# Side-chain variants of a minibinder against a DUF2513 protein

The target was a DUF2513 domain-containing protein from Gammaproteobacteria. The site comprised loops bearing acidic, basic and hydrophobic side chains, together with neighboring strand and helix residues.

Target sequence: MADIHIADFYKDVARIFAQLYLSFPRKITLFVEDISGPDSPDEFGLHCTRFQSCFSTMIWLAETGYIHYESTIRQEALDQVTLSHKGFTVLYSRLDMEELSGIAVDADKELPPSVQETYASSIYLVRQALKSGSSHAIEQVVQTLLRK

Starting 89-residue minibinder: SRENMSPVERRVEDAEERDKRIREVFFKKLKEVGGDDPEAKKLYALMKKNAAYKEEAKKVVKQLMRENPNSPKLKIYKVIKRALNQDIF

Modelled complex:
């Protein structure tokens, strides 16, 4: 059984990367609910663990240099968010054949025709992993990106 | 006025309004379960002060939890700690 909070972390990273790549280089407001899904507050009105884990993932990405933000909006969003130089460079890069051989993104149809040419972009692979819905595929792609 | 706001501006305003509602619900519920515990009352007072006192409140609740690992009040201190970590004040 995989650790659910770690699977959630990789899923959130992939979704954050995909959203910020689409808006890059424009700064946006990044809402936690757009990544984690709806909050389920407890009887004290406090955010549920899934919501808080997603917010923590956003902060971790900033602390480790993948994204920039200017301020928080009550732990419900980050304001003025964009990919950092490091984050964009990782997502714009292409994976080589060795890196691609380690990634299982829906084996039946899954590498784009250009993979044989070693031109599969990291952002394309992130999007394909998310589309597949496979936690394993998402984890493999994101782990490969975070190692770079 | 809300009608003159962009969609993003409206979502931000809605988040601020939810934050106010969360604070109201939190203090109501905490009072119901915390009763008259003097240490909880001191933490409430710190939590209502400006951001500078928030870090002091975190230290106090951490110490209370460490000093009282088997206390029936530990549940209350854990809730206060979660609220402080979620920055709802």
């Amino acid at each position: 059984m995989a650790d659910i909070h770690i699977a959630d972390f990789y899923k959130d990273v992939a979704r954050i990367f995909a959203q910020l790549y689409l808006s890059f280089p424009r700064k946006i407001t990044l809402f936690v609910e757009d990544i984690s899904g709806p909050d389920s507050p407890d009887e004290f009105g406090l955010h549920c663990t899934r919501f808080q884990s997603c917010f923590s993932t956003m902060i971790w990405l900033a602390e480790t240099g993948y994204i920039h933000y200017e301020s928080t909006i009550r732990q419900e969003a980050l304001d003025q968010v964009t990919l950092s130089h490091k984050g964009f460079t990782v997502l714009y890069s292409r994976l080589d054949m060795e890196e691609l051989s380690g990634i299982a993104v829906d084996a039946d149809k899954e590498l784009p025709p250009s993979v044989q040419e070693t031109y599969a972009s990291s952002i394309y692979l992130v999007r394909q992993a998310l589309k597949s819905g496979s936690s394993h595929a998402i984890e493999q792609v994101v782990q490969t990106l975070l190692r770079k | 006025s809300r009608e003159n706001m962009s969609p993003v501006e409206r979502r931000v305003e809605d988040a601020e309004e939810r934050d106010k509602r969360i604070r109201e619900v939190f203090f109501k519920k905490l009072k119901e379960v915390g009763g008259d515990d003097p240490e909880a009352k001191k933490l409430y007072a710190l939590m209502k002060k400006n951001a500078a006192y928030k870090e002091e409140a975190k230290k106090v609740v951490k110490q209370l939890m460490r000093e009282n690992p088997n206390s029936p009040k530990l549940k209350i201190y854990k809730v206060i700690k979660r609220a402080l970590n979620q920055d709802i004040f």

All structures and binding changes described here were computational predictions, not experimental observations. Each variant was made from, and compared with, the best design at that point, termed the incumbent.

## 1. V79K+R82K

In binder helix 4, Val79 contacted target Phe44, while Arg82 formed a salt bridge with target Asp42 and lay against Leu46. Predicted binding was essentially unchanged, and the starting design was retained. Lys82 reproduced the arginine's contacts, and Lys79 kept Phe44 while pairing with target Asp42 and Glu43. Hydrophobic contacts lost at binder Val25 and Ile88 may have offset these additions.

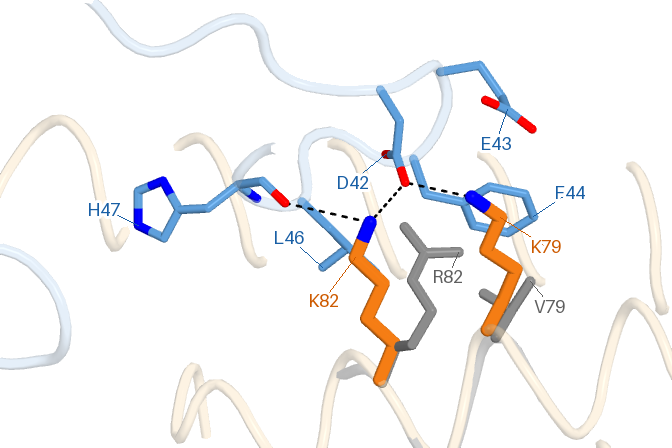
V79K+R82K near target Asp42, Glu43, Phe44 and Leu46, with old side chains gray, new ones orange and target residues blue. These views use one predicted model apiece and draw its polar contacts as dashes; some don't hold up in repeat predictions, and the text doesn't count them.

## 2. N50G+R82K

Binder loop residue Asn50 had no persistent target contact, whereas Arg82 engaged target Asp42 and Leu46. The pair was predicted to improve binding and was carried forward. Lys82 kept both partners, Gly50 gained none, and helix 1 lost some contact with target Phe44. The contacts did not explain the gain, and neither mutation was tested alone.

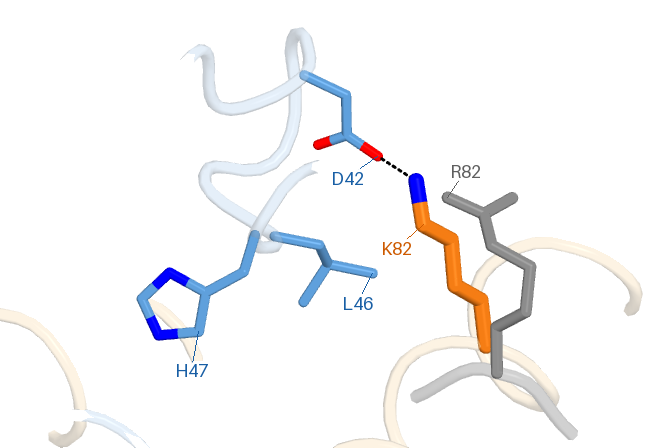
R82K beside target Asp42, Leu46 and His47.

## 3. R23W+Q86N

Arg23 in binder helix 1 lay near the similarly charged target Arg74. Gln86 in helix 4 fitted against target Leu46, His47 and Gln52 and hydrogen-bonded to the His47 backbone. The variant scored far below the incumbent. Trp23 found no stable partner, and Asn86 only grazed target Gln75, suggesting that the shorter amide could not reach the glutamine's partners.

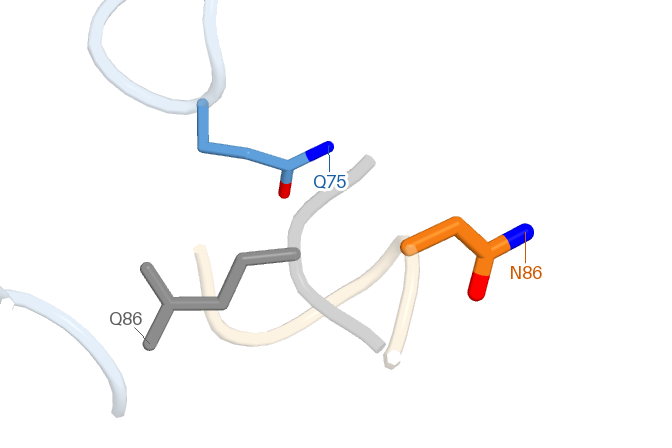
Q86N near target Gln75, with the old binder superimposed on the new pose.

## 4. A15N+F89W

Ala15 in binder helix 1 lightly touched target Ile73 and Glu76, and the terminal Phe89 had no lasting contact. Predicted binding was weaker. Asn15 pressed against Glu76, Trp89 remained unengaged, and binder Ile88 lost target Leu46. Crowding at position 15 or a disturbed tail could have been responsible.

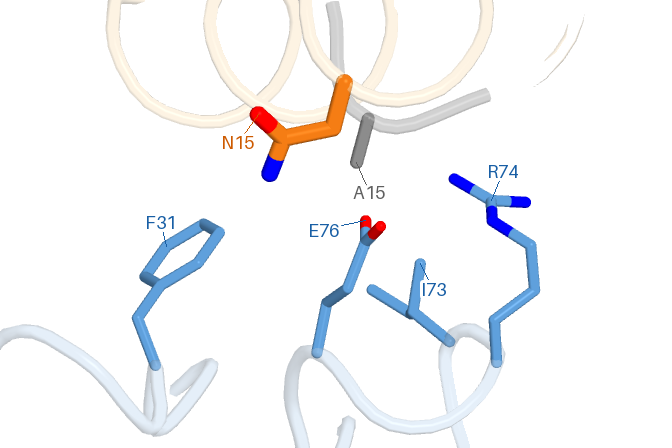
A15N among target Phe31, Ile73, Arg74 and Glu76.

## 5. A15E

Binder Ala15, bordering target Ile73 and Glu76, was mutated alone. The change was computed to be highly unfavorable. The complex could not be modelled with confidence, so no new contacts could be assigned. A larger, negatively charged side chain beside Glu76 plausibly caused both crowding and repulsion.

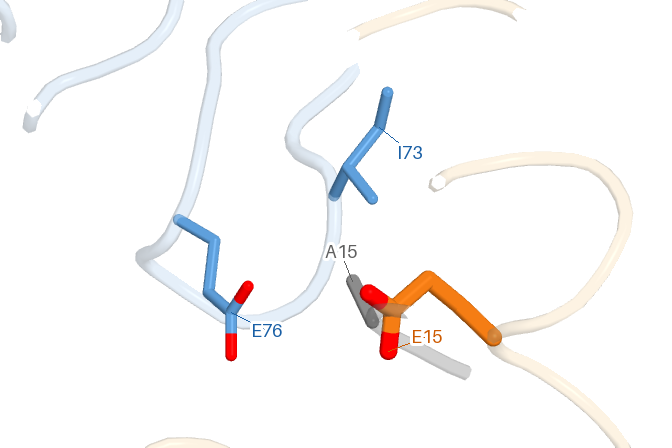
A15E superimposed on the earlier design's pose, beside target Ile73 and Glu76.

## 6. R18K+Q86R

Arg18 in binder helix 1 formed a salt bridge with target Glu76, and Gln86 contacted target Leu46, His47 and Gln52. The mutations were predicted to impair binding. Lys18 paired with target Glu33, Asp39 and Glu76, while Arg86 kept the His47 hydrogen bond and Gln52 contact but no longer nestled against Leu46 and His47. The added salt bridges apparently did not compensate for contacts lost here and at binder Val8 and Lys75.

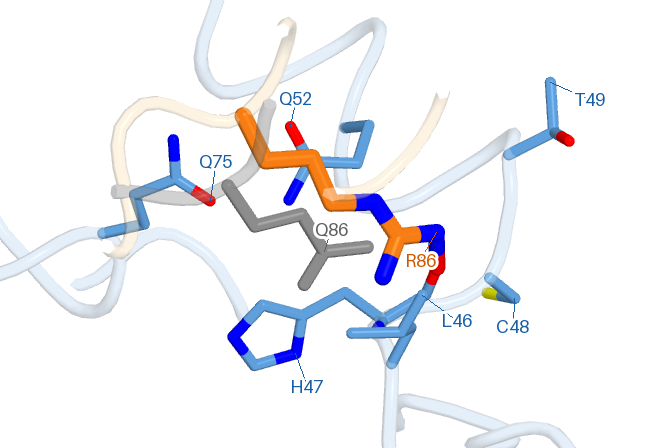
Q86R with target Leu46, His47, Gln52 and Gln75.

## 7. Q86S

Only binder Gln86, the partner of target Leu46, His47 and Gln52, was replaced. Predicted binding was much weaker. Ser86 lost those interactions and merely brushed target Gln75, although binder Asp87 gained contact with target Arg74. This variant isolated the importance of Gln86, whose length probably allowed close packing and backbone hydrogen bonding at once.

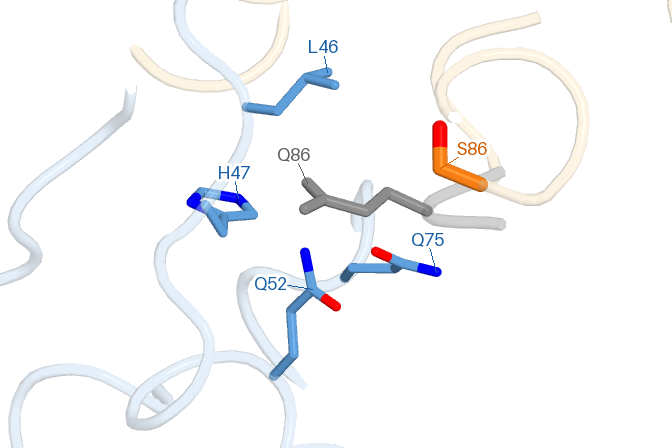
Q86S with target Leu46, His47, Gln52 and Gln75.

## 8. A15G+R23K

Binder Ala15 bordered target Ile73 and Glu76, and Arg23 lay near target Arg74. The variant scored level with the incumbent and was not adopted. Gly15 made only marginal contacts, and Lys23 had no steady partner. Any relief from repulsion may have been balanced by loss of the salt bridge between binder Asp19 and target Arg74.

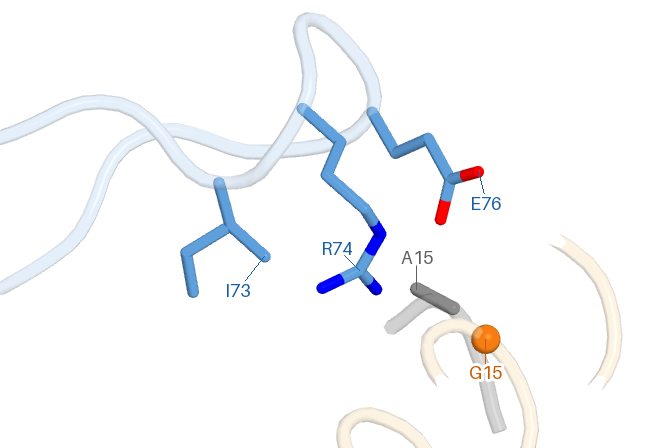
A15G beside target Ile73, Arg74 and Glu76.

## 9. F26L+K58L

Phe26 in binder helix 1 rested against target Phe44 and Leu46, while Lys58 in helix 3 had no regular target contact. The combination was computed to be favorable and became the incumbent. Leu26 retained Phe44, and binder Glu16, Ile22 and Val25 gained contacts with target Arg74, Leu46 and Phe44, respectively. The smaller leucine may have let helix 1 settle closer, although an indirect contribution from Leu58, still unengaged, could not be excluded.

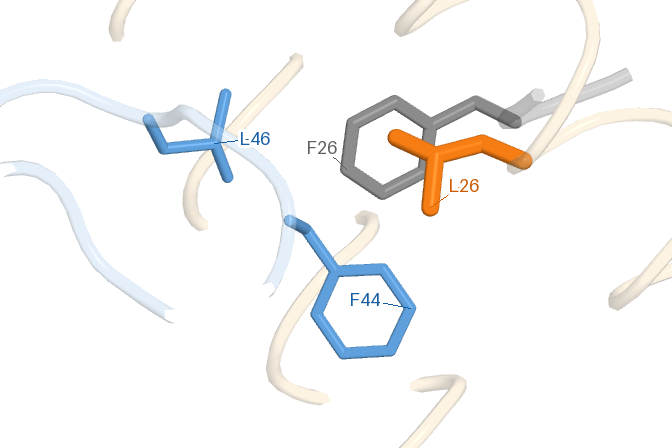
F26L beside target Phe44 and Leu46.

## 10. N85L

Asn85 in binder helix 4 hydrogen-bonded through its backbone to target Gln75. The mutation was predicted to be neutral and was not kept. Leu85 preserved that bond, consistent with an interaction that depended little on the side chain.

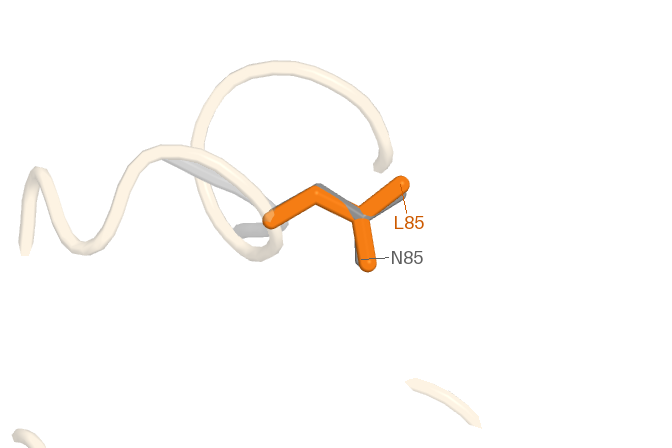
N85L, with no target residue close enough to be drawn.

## 11. D19E+I88Q

Asp19 in binder helix 1 paired with target Arg74 but also lay near the acidic Glu76. Ile88 in the binder's tail contacted target Leu46 and made a backbone hydrogen bond to Arg74. Predicted binding hardly changed, and the incumbent stood. Glu19 kept the salt bridge and Gln88 kept Leu46. Reduced repulsion from Glu76 may have been cancelled by backbone hydrogen bonds lost at binder positions 85 and 88.

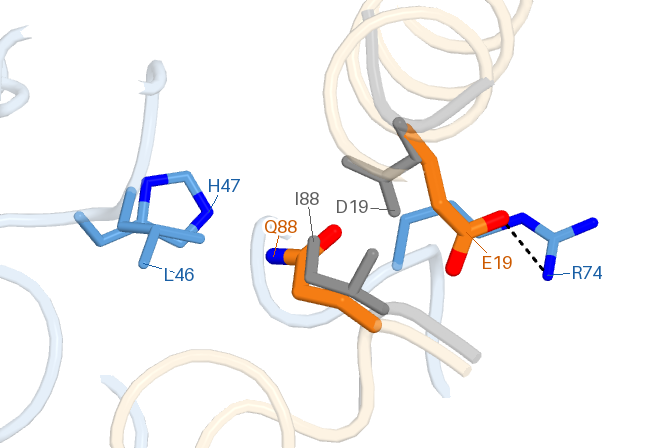
D19E+I88Q with target Leu46, His47 and Arg74.

## 12. V8R+V79F

Val8 in binder helix 1 touched target Thr29 and Phe31, and Val79 touched target Phe44. The variant scored about the same as the incumbent, which was retained. Arg8 added a hydrogen bond to Thr29 and a salt bridge with target Asp79, while binder Phe79 spread across target Asp42, Glu43 and Phe44. Binder Asn85 lost its hydrogen bond, possibly offsetting these gains.

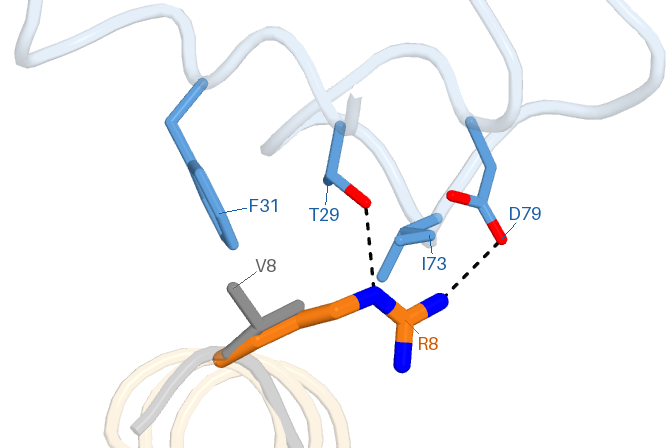
V8R near target Thr29, Phe31, Ile73 and Asp79.

## 13. V8D

Binder Val8, against target Thr29 and Phe31, was changed alone. The mutation was expected neither to help nor to hurt and was set aside. Asp8 lost Thr29 but kept Phe31, which binder Val12 now also reached. Tolerance of either charge suggested that position 8 was peripheral.

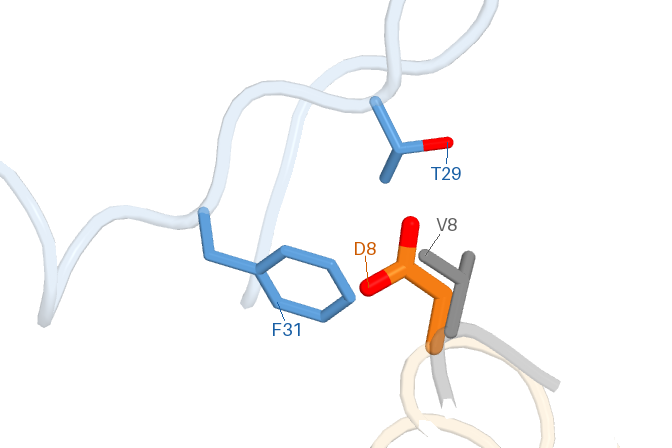
V8D beside target Thr29 and Phe31.

## 14. A15I+Q86F

Binder Ala15 contacted target Glu76, and Gln86 engaged target Leu46, His47 and Gln52. The pair was expected to hurt binding. Ile15 additionally reached target Phe31 and Arg74, but Phe86 retained only Gln52. The phenyl ring's inability to donate a hydrogen bond to His47 was a likely cause, although bulk at position 15 may have contributed.

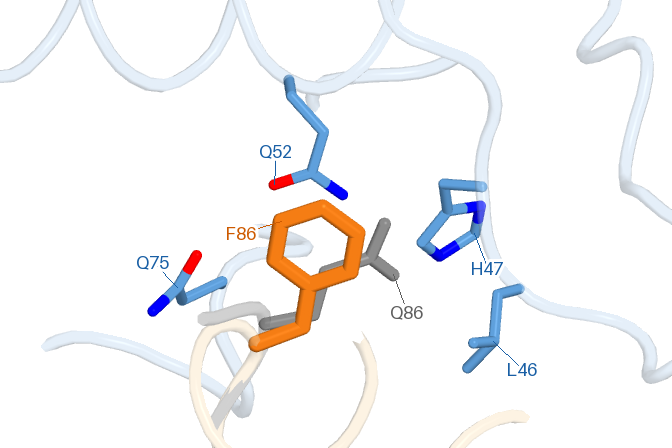
Q86F with target Leu46, His47, Gln52 and Gln75.

## 15. R11L+R18Q

In binder helix 1, Arg11 lay against target Phe31 and paired with Asp34. Binder Arg18 paired with target Glu76, touched His47 and hydrogen-bonded to the Gly45 backbone. The mutations were predicted to impair binding severely. Leu11 contacted target Phe31 and Ile73, while Gln18 scarcely reached Gly45. Loss of both salt bridges probably mattered, but the two effects could not be separated.

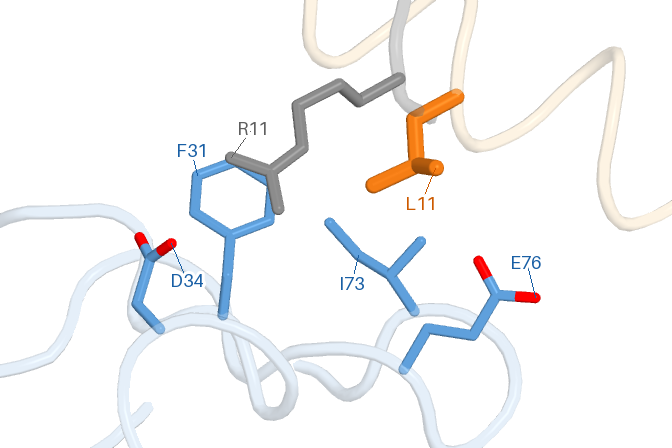
R11L among target Phe31, Asp34, Ile73 and Glu76.

## 16. D19A

Binder Asp19 formed a salt bridge with target Arg74 while lying close to Glu76. Predicted binding was stronger, and the mutation was adopted. Ala19 still touched Arg74, and binder Arg18 and Asp87 gained packing against target Glu76 and Gln75, respectively. Removing a carboxylate near Glu76 apparently outweighed losing the salt bridge, consistent with the lack of gain when Glu19 preserved the charge.

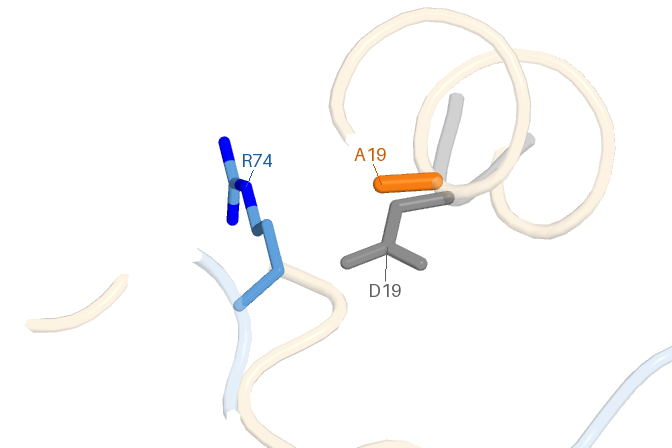
D19A beside target Arg74.

## Final design and interface preferences

The best design carried D19A+F26L+N50G+K58L+R82K. It scored far above the starting design, and its interface was predicted with confidence.

Final sequence: SRENMSPVERRVEDAEERAKRIREVLFKKLKEVGGDDPEAKKLYALMKKGAAYKEEALKVVKQLMRENPNSPKLKIYKVIKKALNQDIF

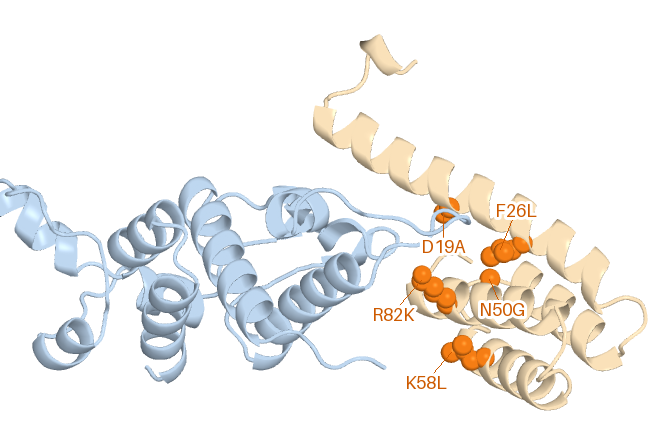
The final complex, with the target pale blue, the binder pale orange and side chains differing from the start as orange spheres.

The predictions favored glutamine at binder position 86, reaching target Leu46, His47 and Gln52. They also favored retaining binder Arg11 and Arg18 opposite target Asp34 and Glu76, with small, uncharged residues at binder positions 15 and 19 near target Arg74 and Glu76. In the best model, aliphatic side chains at binder positions 22, 25, 26, 76, 79, 83 and 88 covered target Phe44 and Leu46, and binder Lys82 paired with target Asp42. Binder positions 8, 79 and 85 tolerated quite different side chains.

The predictions argued against replacing binder Gln86, removing both arginines at positions 11 and 18, or enlarging Ala15, especially to glutamate. Additional salt bridges did not reliably strengthen predicted binding, and a charged side chain appeared best judged against all the target charges around it.